A binder for this site on translation initiation factor IF-1 faced a problem of mixed chemistry. The surface consisted largely of β-strands, with aliphatic and aromatic side chains lying among glutamates, lysines and an arginine. Covering nonpolar groups is generally favorable, but stripping water from a neighboring charge is costly unless a partner takes its place.

The target sequence was: MAKEELLEFPGTVSELLPNATFRVKLENDHEIIAHTAGKMRKNRIRVLAGDKVLVEMTPYDLTKGRITYRFK

The starting binder was a nanobody of 117 residues: QLQLVESGGGLVQAGGSLRLSCTASGSLGQAGWFRQGPGKEREFVAYILRSGGSTYYADSVKGRFTISRDNAKNTLYLQMNSLKSEDTAVYYCAARELIGGELEFVWGKGTRVTVSS

Backbone model:
Amino acid sequence: MAKEELLEFPGTVSELLPNATFRVKLENDHEIIAHTAGKMRKNRIRVLAGDKVLVEMTPYDLTKGRITYRFK
Amino acid sequence: QLQLVESGGGLVQAGGSLRLSCTASGSLGQAGWFRQGPGKEREFVAYILRSGGSTYYADSVKGRFTISRDNAKNTLYLQMNSLKSEDTAVYYCAARELIGGELEFVWGKGTRVTVSS
């Protein structure tokens, strides 16, 4: 069935952190640390506190993720 | 490529209700509704995970709008209650599809909703 199943969840950016990382609050107040995906950086999409996002995660580390989309 | 066709838009009085449908040409993954009002940028409305149990809403529509899905029919719904003039917009169905190793949104053409006072 192909590669590792992608886990992707909506969340809200709660805080901008050093080194272009972000604290993101997911459902049920679970928080993770995420960085933006390469395509977002290449397209110069800025992420600010309060933004709603999609976060891609793996089943191996549920405390970290990759922001793949910013809702407007 | 997945095709999405929205329906159910129209003219409705403030305080009224309307149900939008989005029919997909194949299996839907995570999907949602977005809208673009006159002179505004497209904004998020509601989102639903594949299982159908996890839903997410923009603050402006919480408690008034309900997203749901019928996976057997490859169909996404948006029940809109207590409509306000601010809800006037073109509503777009959008789904996450794996394209070239990355999840990307695929968009429908939209259905117009006009809320009159």
């Amino acid at each position: 069935m192909a590669k590792e199943e992608l886990l992707e969840f909506p969340g809200t950016v709660s805080e901008l952190l050093p080194n272009a990382t972000f604290r993101v609050k997911l459902e049920n107040d679970h928080e993770i640390i995420a960085h933006t995906a390469g395509k977002m950086r290449k397209n110069r999409i800025r992420v600010l506190a309060g933004d709603k996002v999609l976060v891609e995660m793996t089943p191996y580390d549920l405390t970290k993720g990759r922001i793949t989309y910013r809702f407007k | 490529q997945l095709q999405l066709v929205e329906s159910g838009g129209g003219l409705v009085q403030a305080g009224g209700s309307l149900r939008l449908s989005c029919t997909a040409s194949g299996s839907l993954g995570q999907a949602g509704w977005f809208r673009q009002g006159p002179g505004k940028e497209r904004e998020f409305v509601a989102y639903i995970l594949r299982s159908g149990g996890s839903t997410y809403y923009a603050d402006s529509v919480k408690g008034r709008f309900t997203i749901s899905r019928d996976n057997a029919k490859n169909t996404l719904y948006l029940q809109m209650n207590s409509l306000k003039s601010e809800d006037t917009a073109v509503y777009y169905c959008a789904a996450r599809e794996l394209i070239g190793g990355e999840l990307e949104f695929v968009w429908g053409k939209g259905t117009r909703v006009t809320v009159s006072s």

All structures and outcomes here were computed predictions, and none was tested in the laboratory. Residues were numbered sequentially along each chain, rather than by an antibody convention. Each mutant was built on, and compared with, the best design so far, called the parent sequence.

The mutation Y56N replaced a binder tyrosine that packed against target Pro10 and Glu27 and hydrogen-bonded to the latter. The mutant scored far below the parent sequence. No reliable binding arrangement emerged, perhaps because a short, polar amide supplied too little nonpolar surface here.

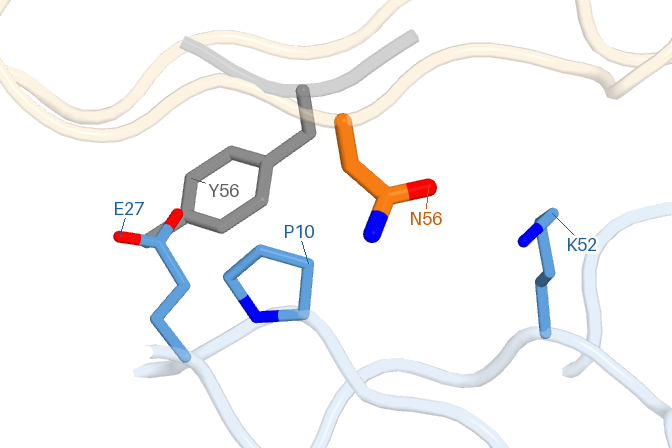
Y56N is shown near target Pro10, Glu27 and Lys52, with the old side chain gray, the new one orange and target residues blue. Here and below, any dashes link polar atoms that lie close in one sampled model; the description keeps to bonds found in a majority of the models.

Y56T/L103K changed the same tyrosine along with binder Leu103, which rested on target Leu6 and Glu8. The predicted effect was positive, and this mutant became the parent sequence. Thr56 lay against target Lys52, while Lys103 only grazed Leu6 and Glu8. Binder Gln30 stopped packing against Glu8, and binder Glu102 lost its salt bridge to target Arg66. These contacts did not explain the gain, and neither mutation could be credited alone.

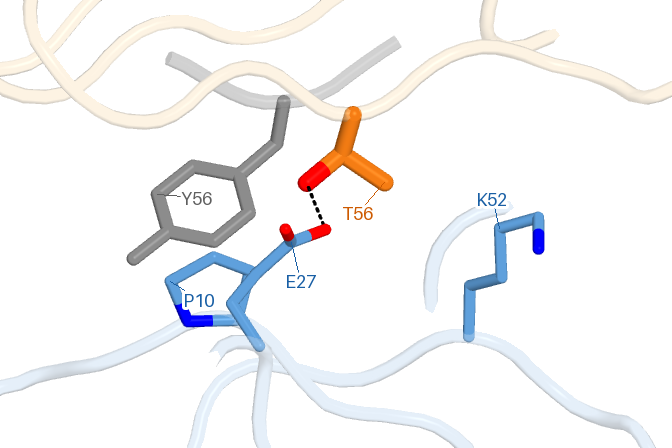
Y56T is shown with target Pro10, Glu27 and Lys52.

In S54K, lysine replaced a binder serine that just brushed target Glu27. This mutant scored below the parent sequence. Lys54 packed against Glu27, binder Thr56 reached target Pro10, and binder Lys103 formed a salt bridge with target Glu56. The added contacts may not have repaid the cost of confining a long, charged side chain.

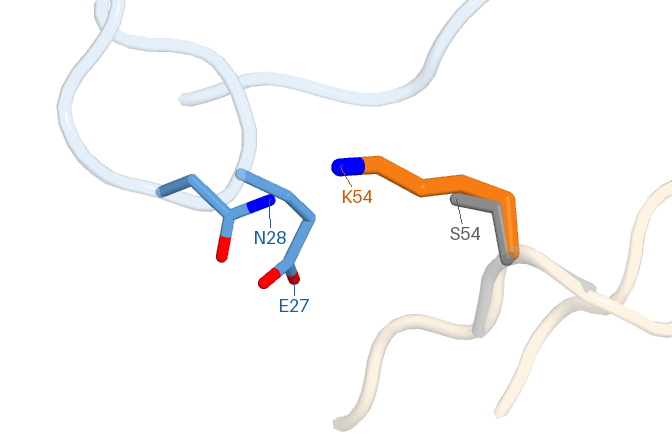
S54K is shown near target Glu27 and Asn28, with the old binder laid onto the new pose.

R96F put an aromatic ring in place of binder Arg96, which formed a salt bridge with target Glu8 and leaned on Leu54. The predicted effect was strongly negative. The binder could not be placed with confidence, probably because phenylalanine offered nonpolar surface but no partner for the carboxylate.

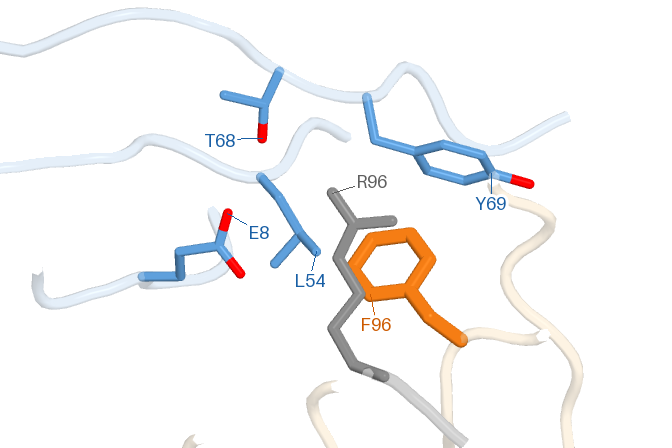
R96F is shown among target Glu8, Leu54, Thr68 and Tyr69.

R96D reversed the charge at that same position, beside target Glu8 and Leu54. The mutant scored far below the parent sequence and yielded no dependable complex. Aspartate would be expected to repel Glu8, and it lacked the length that let arginine lie along Leu54.

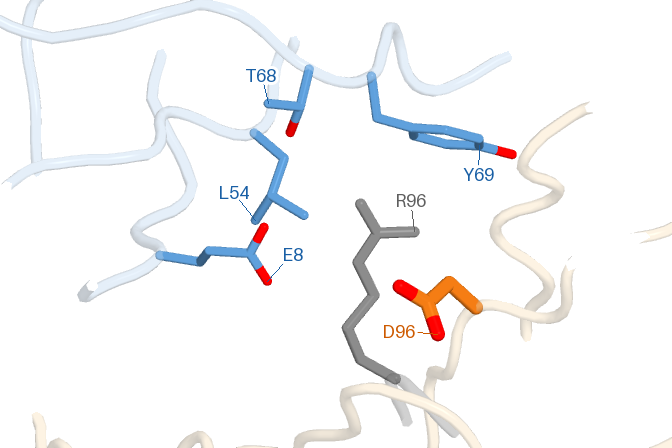
R96D is shown among target Glu8, Leu54, Thr68 and Tyr69.

With S54R, arginine replaced the binder serine at the fringe of target Glu27. The predicted effect was negative. Arg54 only skimmed target Phe9. Although binder Thr56 gained contact with target Pro10, binder Phe44 lost its packing against target Lys52 and its backbone hydrogen bond to Lys72. Together with S54K, this suggested that long, positive side chains suited the position less well than serine.

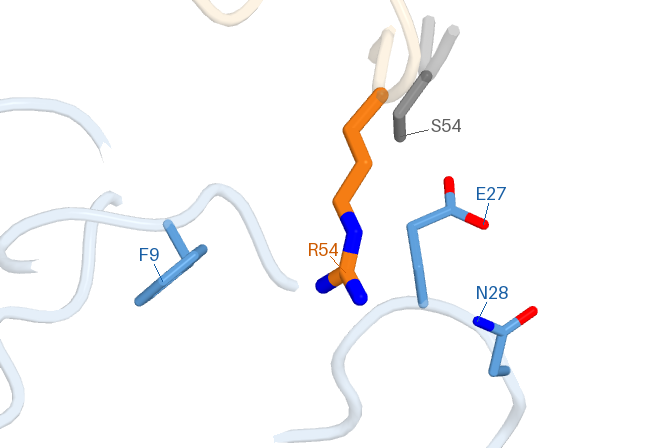
S54R is shown with target Phe9, Glu27 and Asn28.

T56M lengthened binder Thr56, which lay against target Lys52. The mutant scored above the parent sequence and replaced it. Met56 kept that contact and also reached target Pro10, Gly11 and Phe71, though binder Gln30 lost a hydrogen bond to the backbone of target Glu8. The flexible, nonpolar methionine probably covered a patch that threonine was too short to span.

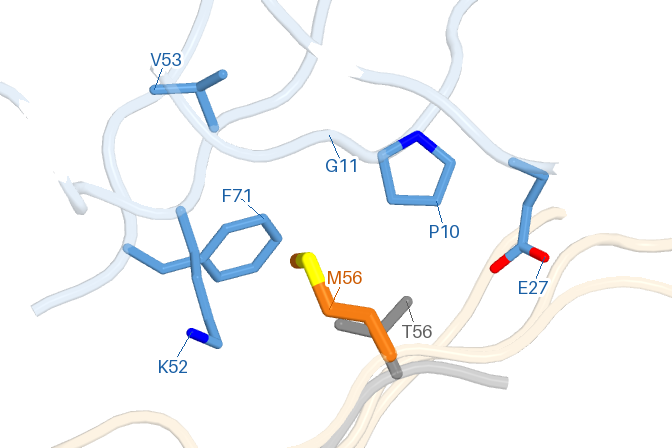
T56M is shown with target Pro10, Gly11, Glu27, Lys52, Val53 and Phe71.

G101W/F105W introduced tryptophan at binder Gly101, which scarcely met target Lys3, and at binder Phe105, which nestled against target Leu54, Tyr69 and Phe71. The pair had a negative predicted effect. Trp101 merely grazed target Ala2, while Trp105 kept the aromatic contacts but lost Leu54, as did binder Arg96. Other contacts were both gained and lost. The larger rings may have disturbed the fit around Leu54, but their effects could not be separated.

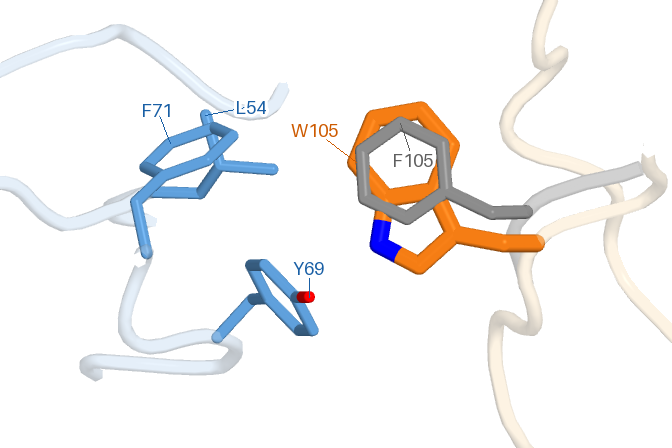
F105W is shown beside target Leu54, Tyr69 and Phe71.

E104G removed the binder side chain that formed a salt bridge with target Lys39. This mutant scored far below the parent sequence, and its position on the target was uncertain. Loss of the charge pair was a likely cause, although glycine could also have loosened the binder's loop.

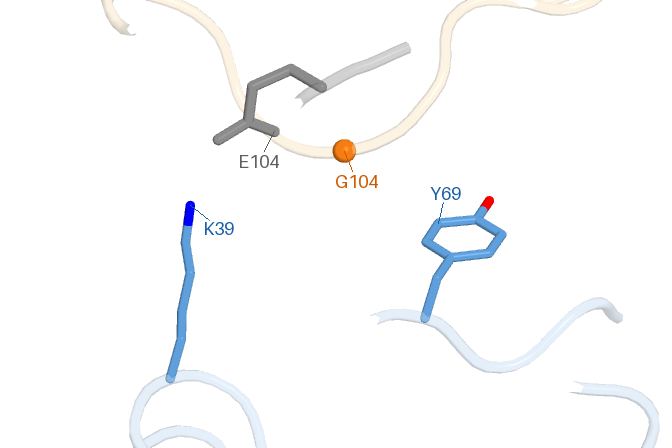
E104G is shown with target Lys39 and Tyr69.

L49V/K103N shortened binder Leu49, which touched target Phe9 and Pro10, and binder Lys103, which by then rested on target Glu8. The predicted effect was large and negative. No convincing complex formed, possibly because one or both shorter side chains fell out of reach of the target strand.

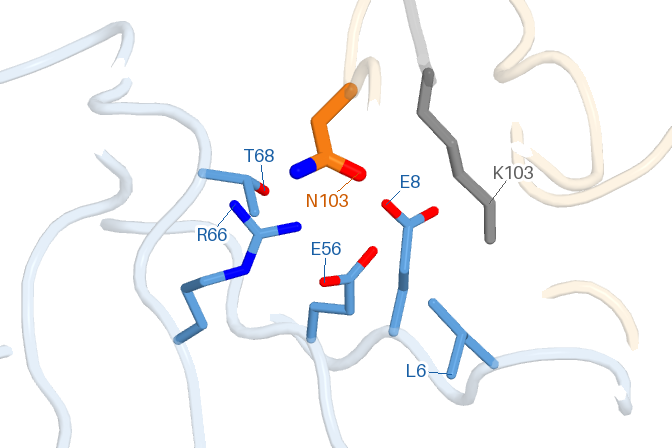
K103N is shown with target Leu6, Glu8, Glu56, Arg66 and Thr68.

T55A/R96I altered binder Thr55, in marginal contact with target Glu27, and binder Arg96, the partner of target Glu8 and Leu54. The mutant scored far below the parent sequence. The binder sat differently, with Ala55 making no consistent contact and Ile96 lying against Glu8. Loss of the salt bridge fitted the earlier Arg96 results, though a contribution from T55A could not be excluded.

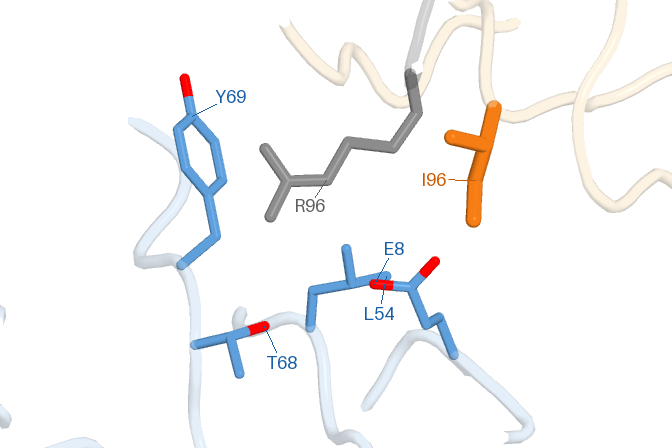
R96I is shown among target Glu8, Leu54, Thr68 and Tyr69.

Y47V/M56S trimmed binder Tyr47, which covered target Pro10, Leu54 and Phe71, and binder Met56, which spanned target Pro10, Gly11, Lys52 and Phe71. The predicted effect was sharply negative, leaving no trustworthy placement. Together, the mutations probably removed too much packing from a shared nonpolar patch.

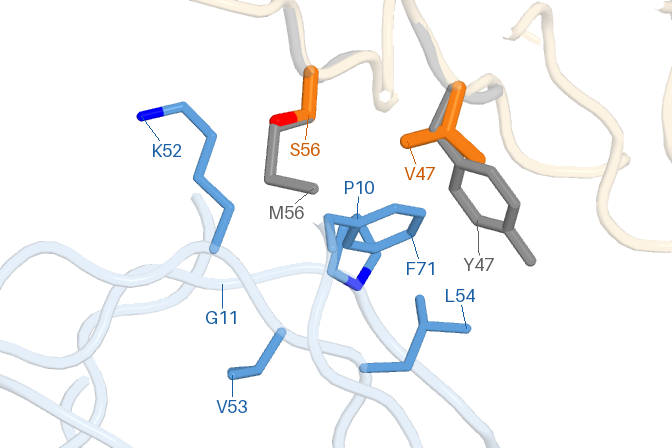
Y47V/M56S is laid onto the earlier design's pose, near target Pro10, Lys52, Leu54 and Phe71.

E102R reversed the charge of binder Glu102, which at this stage only brushed target Lys3. The mutant scored about level with the parent sequence, which was retained. Arg102 approached the like charge of target Lys39, while binder Gln30 regained its hydrogen bond to the backbone of target Glu8. The position may have been exposed enough to tolerate either charge.

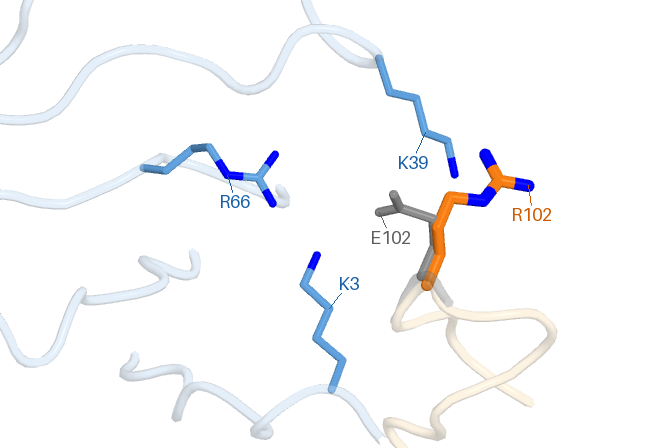
E102R is shown with target Lys3, Lys39 and Arg66.

R96K/G101D exchanged binder Arg96, beside target Glu8 and Leu54, for another cation, and placed an acid at binder Gly101, close to target Lys3. The mutant scored far below the parent sequence, with no well-defined binding mode. Lysine may have failed to reproduce the hydrogen bonding of arginine's flat guanidinium group, but replacing glycine could equally have strained the loop.

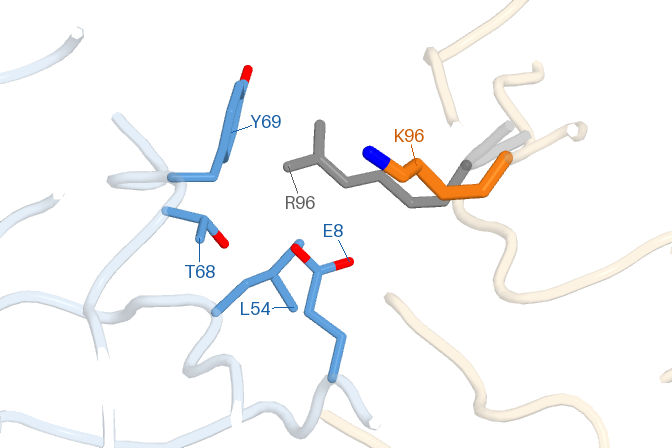
R96K is laid onto the earlier design's pose, near target Glu8, Leu54, Thr68 and Tyr69.

Y47E/M56W changed binder Tyr47 and Met56, whose contacts overlapped at target Pro10 and Phe71. A strongly negative predicted effect followed, and the interface could not be modelled reliably. A carboxylate on nonpolar surface, an oversized indole, or both could have been responsible.

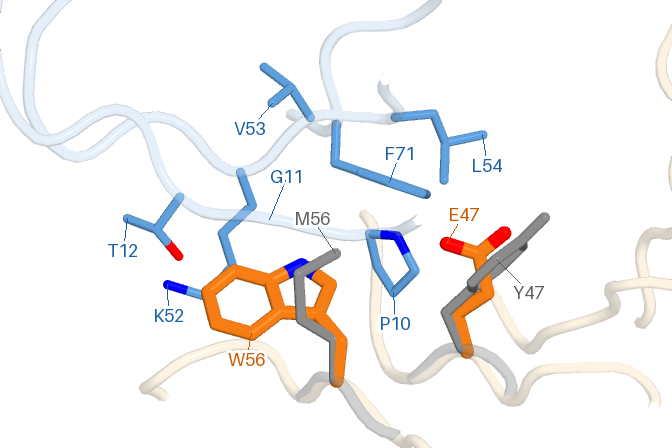
Y47E/M56W is laid onto the earlier design's pose, near target Pro10, Lys52, Leu54 and Phe71.

K103F substituted phenylalanine for the binder lysine resting on target Glu8. The mutant scored above the parent sequence and was kept. Phe103 packed across target Leu6, Leu7, Glu8 and Glu56. Binder Gln30 and Arg96 gained hydrogen bonds to the target's Glu8 backbone and Thr68, respectively, and binder Phe34 reached target Tyr69, although binder Phe105 left target Phe71. The broad ring probably seated the loop better against the strands.

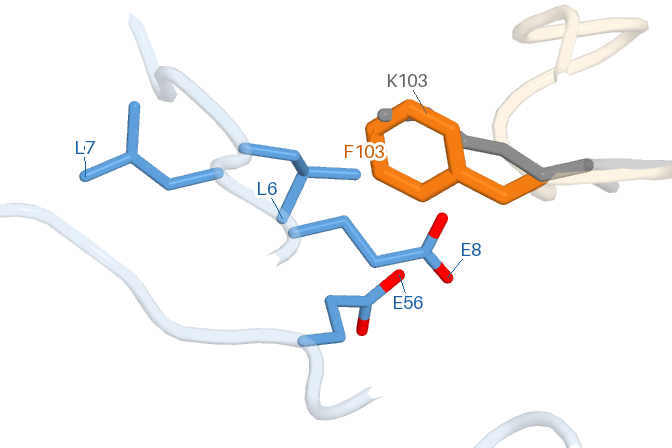
K103F is shown with target Leu6, Leu7, Glu8 and Glu56.

The best design overall carried Y56M/L103F relative to the start: QLQLVESGGGLVQAGGSLRLSCTASGSLGQAGWFRQGPGKEREFVAYILRSGGSTMYADSVKGRFTISRDNAKNTLYLQMNSLKSEDTAVYYCAARELIGGEFEFVWGKGTRVTVSS

It scored far above the starting nanobody, and its interface was predicted with moderate confidence.

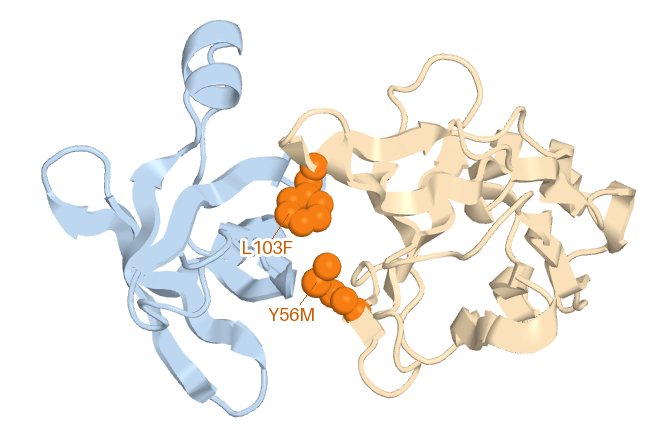
The final complex is shown with the target pale blue, the binder pale orange and side chains that differ from the start as orange spheres.

The predictions favored nonpolar packing bordered by matched charges. On the binder, this meant flexible Met56 over target Pro10, Lys52 and Phe71, and aromatic Phe103 over target Leu6 through Glu8. Binder Tyr47, Leu49 and Phe105 covered target Pro10, Leu54, Tyr69 and Phe71 between them, though they were changed only in pairs with other positions. The clearest charge preferences were for binder Arg96 opposite target Glu8 and binder Glu104 opposite target Lys39, whereas position 102 accepted either charge when tested. The predictions disfavored breaking those salt bridges, placing long cations at position 54, and combinations that shrank the packing residues or introduced tryptophan among them.